# Fitting an antibody Fv to a mixed polar and nonpolar site

The site on this translation elongation factor-like protein, from candidate-phyla bacteria, posed a problem of mixed chemistry. Its strands, helical turn and loops set aromatic and aliphatic side chains among acids, lysines and histidines. A binder had to cover nonpolar surface while giving partners to the polar groups it took out of water.

Target sequence: MDKAIGKVVHYYDKLGVAIIDLEKGGLKVGDELKFKRGEDEFSQKIESLQVDHKDVDSVKKGDSFGVKVDKPTKVGTQVFLT

Starting Fv: VH: DVQLQESGPSLVKPSQTLSLTCSVTGDSLTNNFWSWIRKFPGNRLEYMGYVLNGGDIEYNPSLKSRISITRDTSKNQYYLDLNSVTTEDTATYYCANLISFYWGQGTLVTVSA VL: DIVLTQSPATLSVTPGNSVSLSCRASQSDISPAHWYQQKSHESPRLLIKYTSIRESGIPSRFRGRGRGTRFRLSINSVETEDFGMYFCQQESNYFYTFGGGTKLEIK

In silico complex, binder last:
Amino acid sequence: MDKAIGKVVHYYDKLGVAIIDLEKGGLKVGDELKFKRGEDEFSQKIESLQVDHKDVDSVKKGDSFGVKVDKPTKVGTQVFLT
Amino acid sequence: DVQLQESGPSLVKPSQTLSLTCSVTGDSLTNNFWSWIRKFPGNRLEYMGYVLNGGDIEYNPSLKSRISITRDTSKNQYYLDLNSVTTEDTATYYCANLISFYWGQGTLVTVSA
Amino acid sequence: DIVLTQSPATLSVTPGNSVSLSCRASQSDISPAHWYQQKSHESPRLLIKYTSIRESGIPSRFRGRGRGTRFRLSINSVETEDFGMYFCQQESNYFYTFGGGTKLEIK
């Protein structure tokens, strides 16, 4: 039973980028994330991570980061590491 | 490191066009979001408009009849033209990227006869 | 149009005391708020992004929080370098709105 590792705090639809606040654990490029809001969910592999507009290999608890998402991702969407 | 630098005249006469340049270093204009913001005497900040990485341009509706934002990707510069200025356009003008939170140093433009 | 109302307009504080600055949005959406400090003749300095995330290099005495249309910036144990203007800012559909500011000054 997975617990959320973070949440989406903003979504830039013209850029296809979700901003995520990482609340637990860590993640790295190559990990797969599940995005869930109510009954809507999808998963995708992380191909790049950005912190402060710079590409990084990994992020830790307390970081905010951007990720390109395959589908529109509303604010409040919970994020799970799968 | 990304840096934004405003340049242009510090004094413009009423009815003329205010023209400013933002020079960007450390990032490409085609990779990000680029905007103009101004701060009036009395500390009110106003968002003026932006250009996106794909070239989409949007303006604050209050300025739409007078404003033009353009870019030159070969020089990595983007521009502000504000037509038909009045003394109410006296402000410090900033170029900024408000997705990555980069600001230029600001340039004071005074509109005076 | 979204209007951000900041209060108080001026806040006088003795260094060492704590303060809380308010920002209220006129529309109830879920847009986050960002907080900037601006000293005379300087560019705005980002303090808090996305309501509660402190920017890298910002002292931990700065904290942001918000719910609905109400946002707050707290400064615990104000230091002399904290005096200046504070602005909240929101973005909705790539339209950026700024509050009118709170001036933090020495009592």
């Amino acid at each position: 039973m997975d617990k959320a590792i973070g949440k989406v705090v903003h979504y830039y639809d013209k850029l296809g980028v979700a901003i995520i606040d990482l609340e637990k654990g860590g993640l790295k490029v190559g990990d797969e994330l599940k995005f869930k809001r109510g009954e809507d969910e999808f998963s995708q592999k992380i191909e790049s991570l950005q912190v402060d507009h710079k590409d990084v290999d990994s992020v830790k608890k307390g970081d905010s980061f951007g990720v390109k998402v395959d589908k529109p991702t509303k604010v409040g969407t919970q994020v799970f590491l799968t | 490191d990304v840096q934004l630098q405003e340049s242009g005249p510090s004094l413009v006469k009423p009815s003329q066009t205010l023209s400013l340049t933002c020079s960007v270093t450390g990032d490409s204009l085609t990779n990000n979001f680029w905007s103009w913001i101004r701060k009036f005497p009395g500390n009110r900040l106003e968002y003026m408009g932006y250009v996106l990485n794909g070239g989409d341009i949007e303006y604050n509706p209050s300025l739409k009849s007078r404003i033009s934002i353009t870019r030159d990707t070969s020089k990595n510069q983007y521009y502000l033209d504000l037509n038909s200025v009045t003394t109410e356009d006296t402000a410090t003008y900033y170029c900024a990227n408000l997705i990555s939170f980069y600001w230029g140093q600001g340039t004071l433009v005074t509109v005076s006869a | 149009d979204i209007v951000l109302t900041q209060s108080p307009a001026t806040l006088s504080v003795t260094p060492g005391n704590s303060v809380s600055l308010s920002c209220r949005a006129s529309q109830s959406d879920i847009s986050p708020a960002h907080w900037y400090q601006q000293k005379s003749h300087e560019s705005p300095r980002l303090l808090i992004k996305y309501t509660s995330i402190r920017e890298s290099g910002i002292p931990s005495r700065f904290r942001g929080r918000g719910r609905g249309t109400r946002f707050r910036l707290s400064i615990n144990s104000v230091e002399t370098e904290d005096f200046g203007m504070y602005f909240c800012q929101q973005e909705s559909n790539y339209f950026y709105t700024f509050g009118g500011g709170t001036k933090l000054e020495i009592k």

All structures and binding outcomes here were computed, and none was checked by experiment. Numbering runs sequentially along each chain and follows no antibody scheme. Each trial mutated the best design so far, called the template, and only improvements were carried forward.

## Trial 1

Heavy-chain I99V shortened a CDR-H3 residue lying against target Y12, and light-chain Y96F changed a CDR-L3 residue with no lasting contact. Predicted binding was about the same, so the template stood. The valine touched both target Y12 and L15, while heavy-chain N32 lost its hydrogen bond to target H53. The gain and loss may have cancelled.

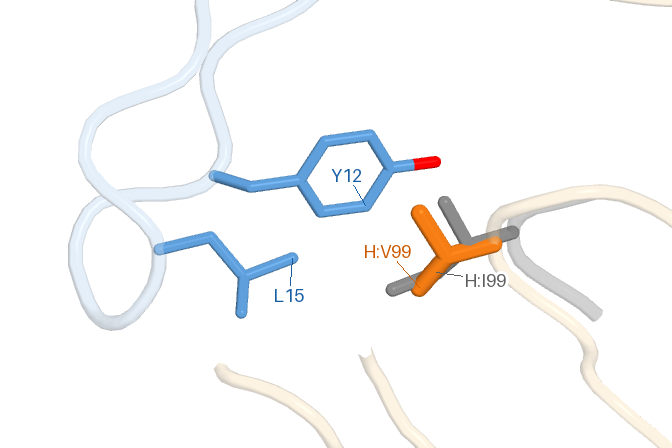
Heavy-chain I99V is shown with the old side chain in gray, the new one in orange, and target Y12 and L15 in blue. Throughout, dashed lines are the polar contacts of just the one model drawn; a bond that most other predictions lack is treated as absent in the text.

## Trial 2

Heavy-chain N31S in CDR-H1 and light-chain S52Y in CDR-L2 replaced two residues that did not consistently reach the target. The pair was predicted to bind more tightly and entered the template. The new serine made no steady contact, but the tyrosine covered target K7, V9 and D21 and hydrogen-bonded to D21. A ring tipped with a hydroxyl plausibly suited this patch of nonpolar surface beside an acid, although the mutations were not tested separately.

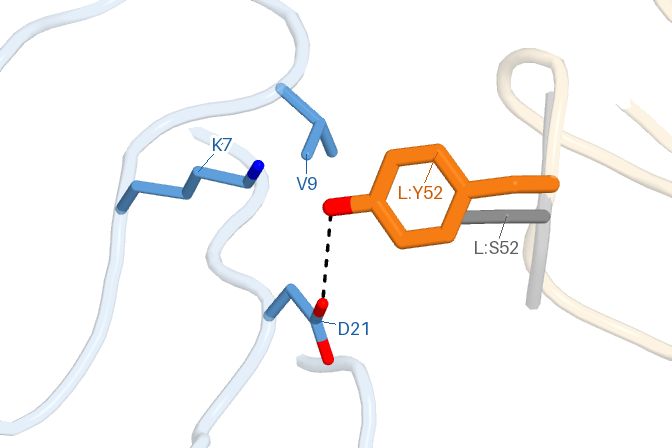
Light-chain S52Y is shown with target K7, V9 and D21.

## Trial 3

Heavy-chain N32H and Y102F altered two contacts with target H53, and heavy-chain N53S a residue grazing target L15. Light-chain Y50E replaced a CDR-L2 tyrosine that rested on target V9, H10 and I19 and hydrogen-bonded to Y12. This variant was predicted to bind far more weakly. No reliable arrangement of the complex emerged. Putting a charge against valine and isoleucine was probably costly, but any of the four mutations could have contributed.

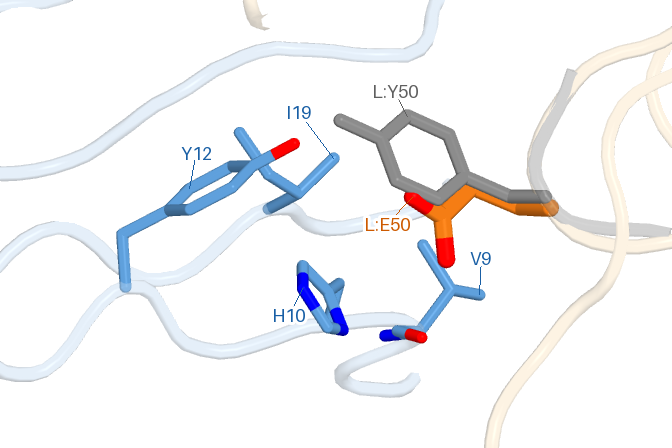
Light-chain Y50E is overlaid on the template's pose with target V9, H10, Y12 and I19.

## Trial 4

Heavy-chain N32S changed a hydrogen-bond partner of target H53, and heavy-chain I99V the residue on target Y12. Light-chain A33V altered a noncontacting CDR-L1 position, and light-chain E91D shortened a CDR-L3 acid bonded to target H10. Together they gave a new template, predicted to bind more tightly. The aspartate kept its bond to H10 and added packing and a backbone hydrogen bond. Heavy-chain V99 and N53 both gained contact with target L15, which heavy-chain S32 only brushed. A closer fit around H10 and L15 may have outweighed the lost bond to H53.

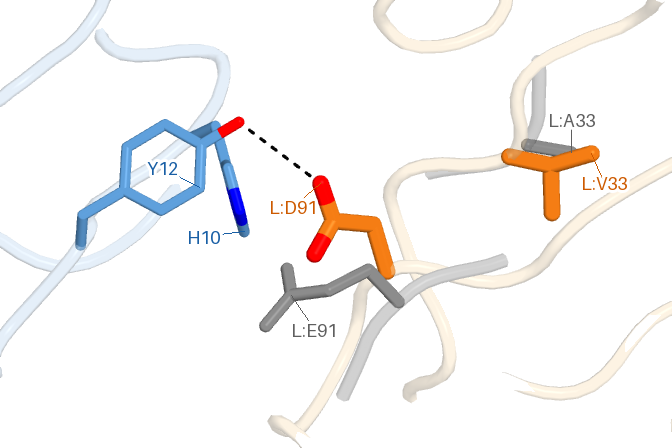
Light-chain E91D and A33V appear with target H10 and Y12.

## Trial 5

Heavy-chain S100T added a methyl group beside target H53, and light-chain I53R replaced a CDR-L2 residue touching target V9, D21 and S64. The result was predicted to bind more weakly. The threonine still met H53, and the arginine formed a salt bridge with D21 and a hydrogen bond to the target G62 backbone. However, light-chain Y52 lost its packing on V9 and D21, and light-chain Y50 its bond to target Y12. The new ion pair apparently did not repay the disturbance to these tyrosines.

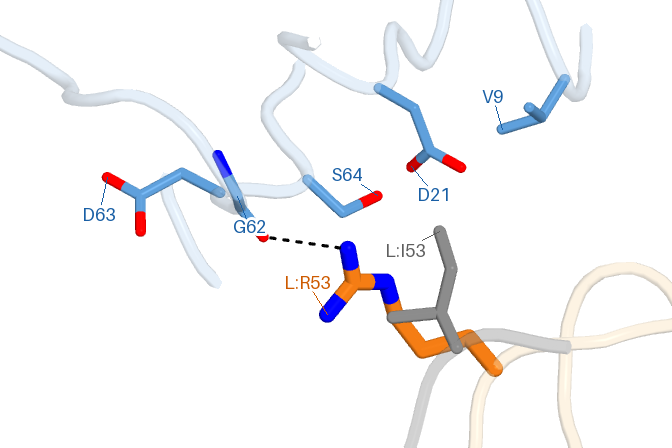
Light-chain I53R is drawn with target V9, D21, G62, D63 and S64.

## Trial 6

Heavy-chain Y102W enlarged a CDR-H3 ring that skimmed target D52 and H53, while light-chain Y52S removed the ring on target K7, V9 and D21. The Fv was predicted to bind more weakly. The tryptophan settled against D52 and H53, but the serine made no steady contact. Light-chain K49 also lost a salt bridge to target D52, and light-chain Y50 its bond to target Y12. The light-chain losses probably exceeded the heavy-chain gains.

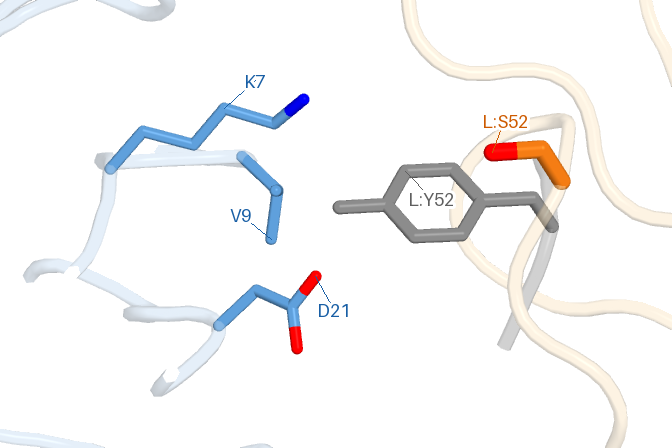
Light-chain Y52S is shown beside target K7, V9 and D21.

## Trial 7

Heavy-chain F33L changed a CDR-H1 residue on target K14 and L15, and light-chain I30D a CDR-L1 residue without steady contact. Light-chain Y94D replaced a CDR-L3 ring that touched and hydrogen-bonded to target D13 and K14. Predicted to bind more tightly, this combination became the template. Light-chain D30 formed a salt bridge with target R37, and the leucine retained L15. Light-chain D94 kept the bonds to the D13 and K14 backbone, despite sitting near the negative charge of D13. The salt bridge may have helped, but no mutation was isolated.

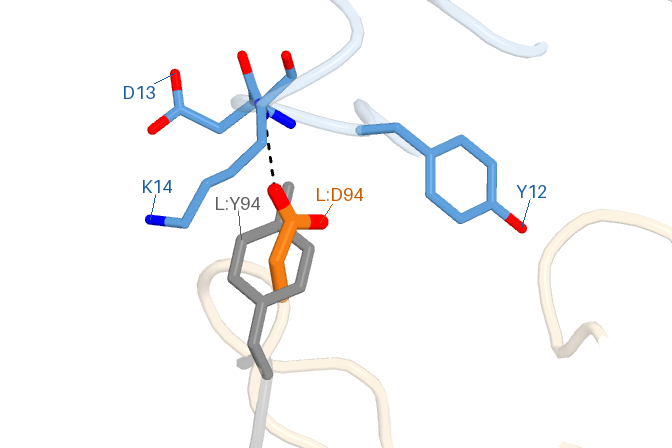
Light-chain Y94D appears with target Y12, D13 and K14.

## Trial 8

Heavy-chain S31L and S100T replaced two serines hydrogen-bonded to target H53, and heavy-chain S32T one that grazed target L15 and H53. Light-chain Y52G removed the side chain covering target K7, V9 and D21. The variant was predicted to bind more weakly. Both bonds to H53 disappeared, and the glycine replaced none of the tyrosine's contacts. This agreed with trial 6 in suggesting that the ring mattered, though the lost bonds could also have counted.

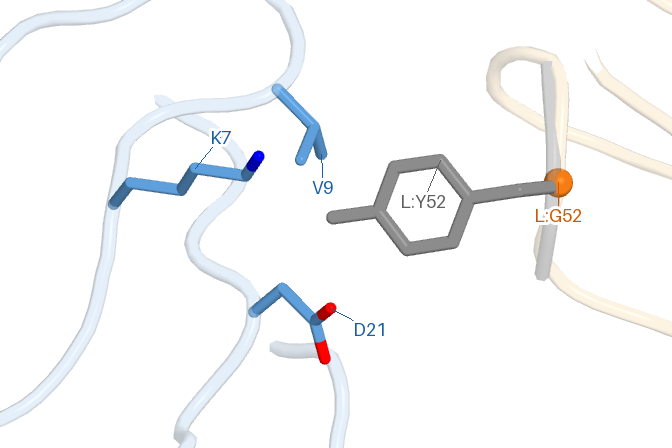
Light-chain Y52G is drawn with target K7, V9 and D21.

## Trial 9

Heavy-chain S100T, at target H53, was combined with light-chain I53N, at target D21, and light-chain D94G, at the backbone of target D13 and K14. These mutations left the Fv predicted to bind more weakly. The threonine made a backbone hydrogen bond with H53, and the asparagine bonded to target D21 and S64. The glycine lost the aspartate's backbone bonds, however, and light-chain Y52 lost target K7, V9 and its bond to D21. The new polar contacts seemed a poor exchange for those surrendered.

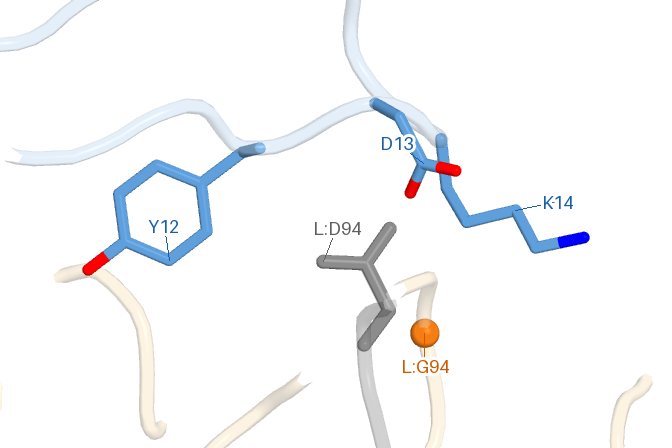
Light-chain D94G is shown with target Y12, D13 and K14.

## Trial 10

Heavy-chain V99I enlarged the residue on target Y12 and L15. Light-chain Y50I replaced the tyrosine lying on target V9, H10 and I19 and bonded to Y12. The design was predicted to bind far more weakly. Both isoleucines kept their predecessors' packing partners, but the bond to Y12 vanished. So did the light-chain D30 salt bridge and the contacts of light-chain Y52 with target K7 and V9. Since earlier templates had carried heavy-chain I99, losing the tyrosine was the likelier cause.

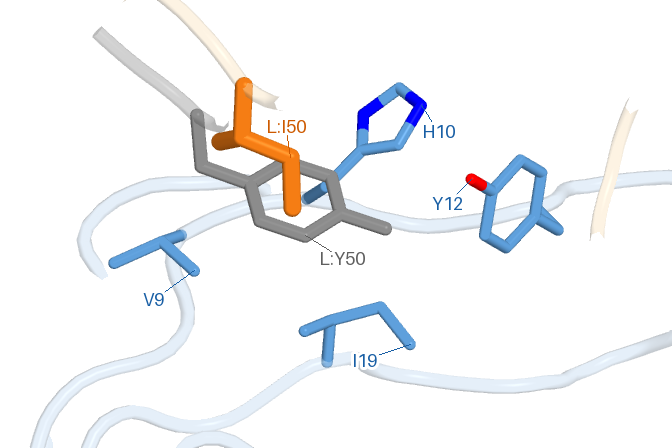
Light-chain Y50I appears with target V9, H10, Y12 and I19.

## Trial 11

Heavy-chain L52W enlarged a CDR-H2 residue touching target K14, and light-chain Y96F changed one with no steady contact. The resulting Fv was predicted to bind more tightly, and both mutations joined the template. The tryptophan lay against K14, while the phenylalanine stayed unengaged. Light-chain D94 gained packing on target Y12 and D13, and light-chain I53 on target S64, although light-chain D91 lost its hydrogen bond to target H10. An indole can cover a lysine's hydrocarbon stem and attract its charge, which may explain the gain, but an indirect effect of the phenylalanine remained possible.

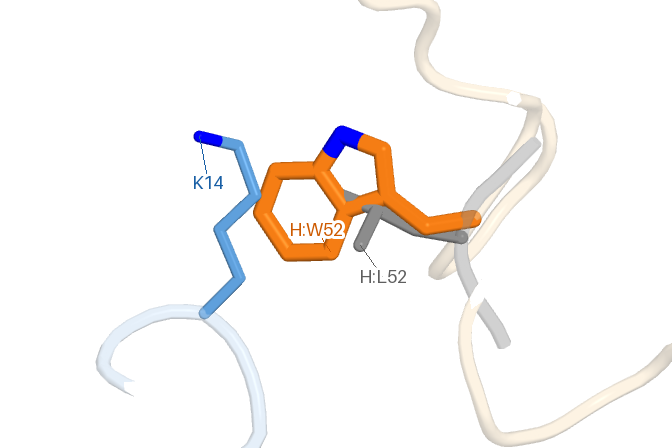
Heavy-chain L52W is shown beside target K14.

## Trial 12

Heavy-chain L98V and F101H changed CDR-H3 residues grazing target Y12, the latter also H53. Light-chain Y50H replaced the tyrosine at target V9, H10, Y12 and I19, and light-chain D91F the acid against H10. The variant was predicted to bind far more weakly, and it could not be placed on the target with confidence. A smaller, more polar ring at light-chain 50 or crowding at light-chain 91 might have been responsible, but there were no contacts to judge by.

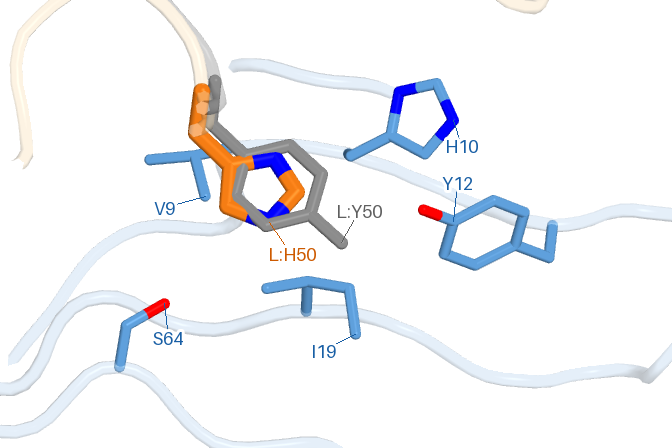
Light-chain Y50H is drawn with target V9, H10, Y12, I19 and S64.

## Trial 13

Heavy-chain L33D and Y50F altered residues on target L15 and K14, respectively. Light-chain P32A changed a contact with target H10, and light-chain Y50N the tyrosine spanning target V9, H10, Y12 and I19. This set was predicted to bind far more weakly and yielded no trustworthy bound structure. Polar side chains facing two nonpolar patches offered a plausible explanation, though their effects could not be separated.

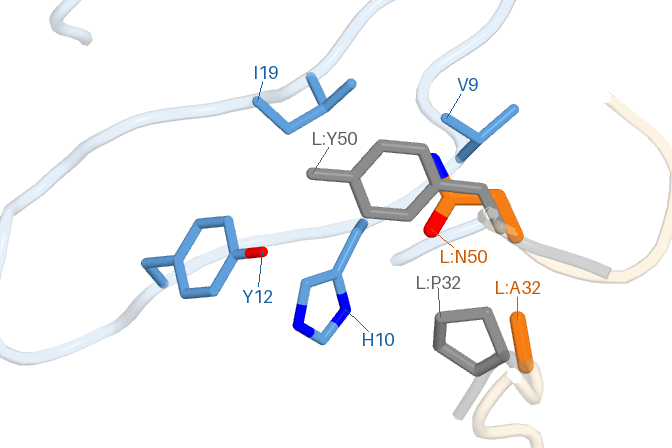
Light-chain Y50N and P32A are overlaid on the template's pose with target V9, H10, Y12 and I19.

## Trial 14

Heavy-chain S100P replaced a serine sharing a backbone hydrogen bond with target H53, and light-chain Y50F took the hydroxyl from the tyrosine bonded to target Y12. The pair was predicted to bind far more weakly. The proline touched target D52 and H53, and the phenylalanine covered target V9, H10, Y12 and I19, but both original hydrogen bonds were gone. As in trial 10, packing seemed unable to replace the hydroxyl, although proline may also have strained CDR-H3.

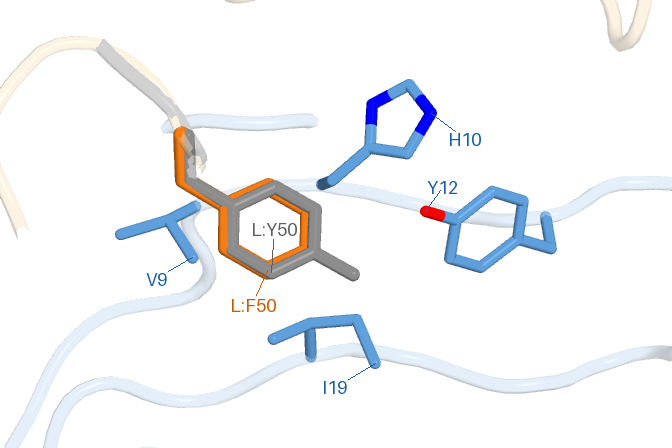
Light-chain Y50F appears with target V9, H10, Y12 and I19.

## Trial 15

Heavy-chain S32Y and light-chain N93F placed rings at positions that only brushed target L15 and K14, respectively. The Fv was predicted to bind more weakly. The tyrosine lay against target L15 and H53 and hydrogen-bonded to Q50, while the phenylalanine scarcely reached target D13. Light-chain D91 regained bonds to target H10, but heavy-chain L33 and V99 lost L15, and heavy-chain Y50 lost K14. The added bulk probably displaced established packing.

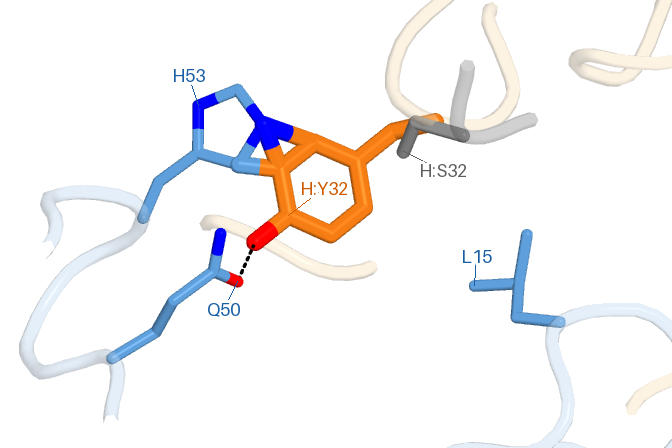
Heavy-chain S32Y is shown with target L15, Q50 and H53.

## The final design and what the target favored

The template from trial 11 was the best overall, with a confidently modelled interface, and was predicted to bind far more tightly than the starting Fv. It carried heavy-chain N31S, S32 in place of N32, F33L, L52W and I99V, with light-chain I30D, A33V, S52Y, E91D, Y94D and Y96F.

Final Fv: VH: DVQLQESGPSLVKPSQTLSLTCSVTGDSLTSSLWSWIRKFPGNRLEYMGYVWNGGDIEYNPSLKSRISITRDTSKNQYYLDLNSVTTEDTATYYCANLVSFYWGQGTLVTVSA VL: DIVLTQSPATLSVTPGNSVSLSCRASQSDDSPVHWYQQKSHESPRLLIKYTYIRESGIPSRFRGRGRGTRFRLSINSVETEDFGMYFCQQDSNDFFTFGGGTKLEIK

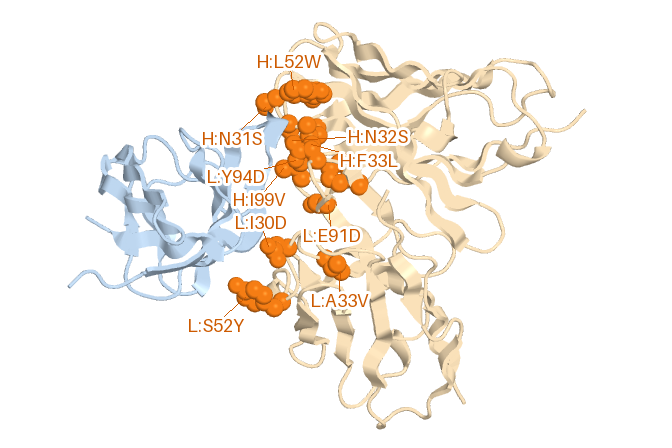
The final complex is shown with the target in pale blue, the binder in pale orange, and side chains that differ from the start as orange spheres.

The predictions most consistently favored two light-chain tyrosines, each combining packing with a hydrogen bond. Light-chain Y50 covered target V9, H10 and I19 and bonded to Y12, while light-chain Y52 covered target K7 and V9 and bonded to D21. Every variant lacking light-chain Y50 was predicted to bind far more weakly, though each carried other mutations.

Elsewhere, the favored design held target L15 with the modest aliphatic side chains of heavy-chain L33 and V99. It met target K14 with the rings of heavy-chain Y50 and W52 and a salt bridge from heavy-chain E58. Short acids at light-chain 91 and 94 fitted target H10 and the backbone of D13 and K14, respectively. The small heavy-chain S100 engaged target H53, and light-chain K49 paired with target D52.

The predictions disfavored variants that replaced either light-chain tyrosine or gained polar contacts at light-chain 53 at their expense. With less certainty, they also argued against threonine or proline at heavy-chain 100, glycine at light-chain 94, and added bulk that disturbed the packing around target K14 and L15.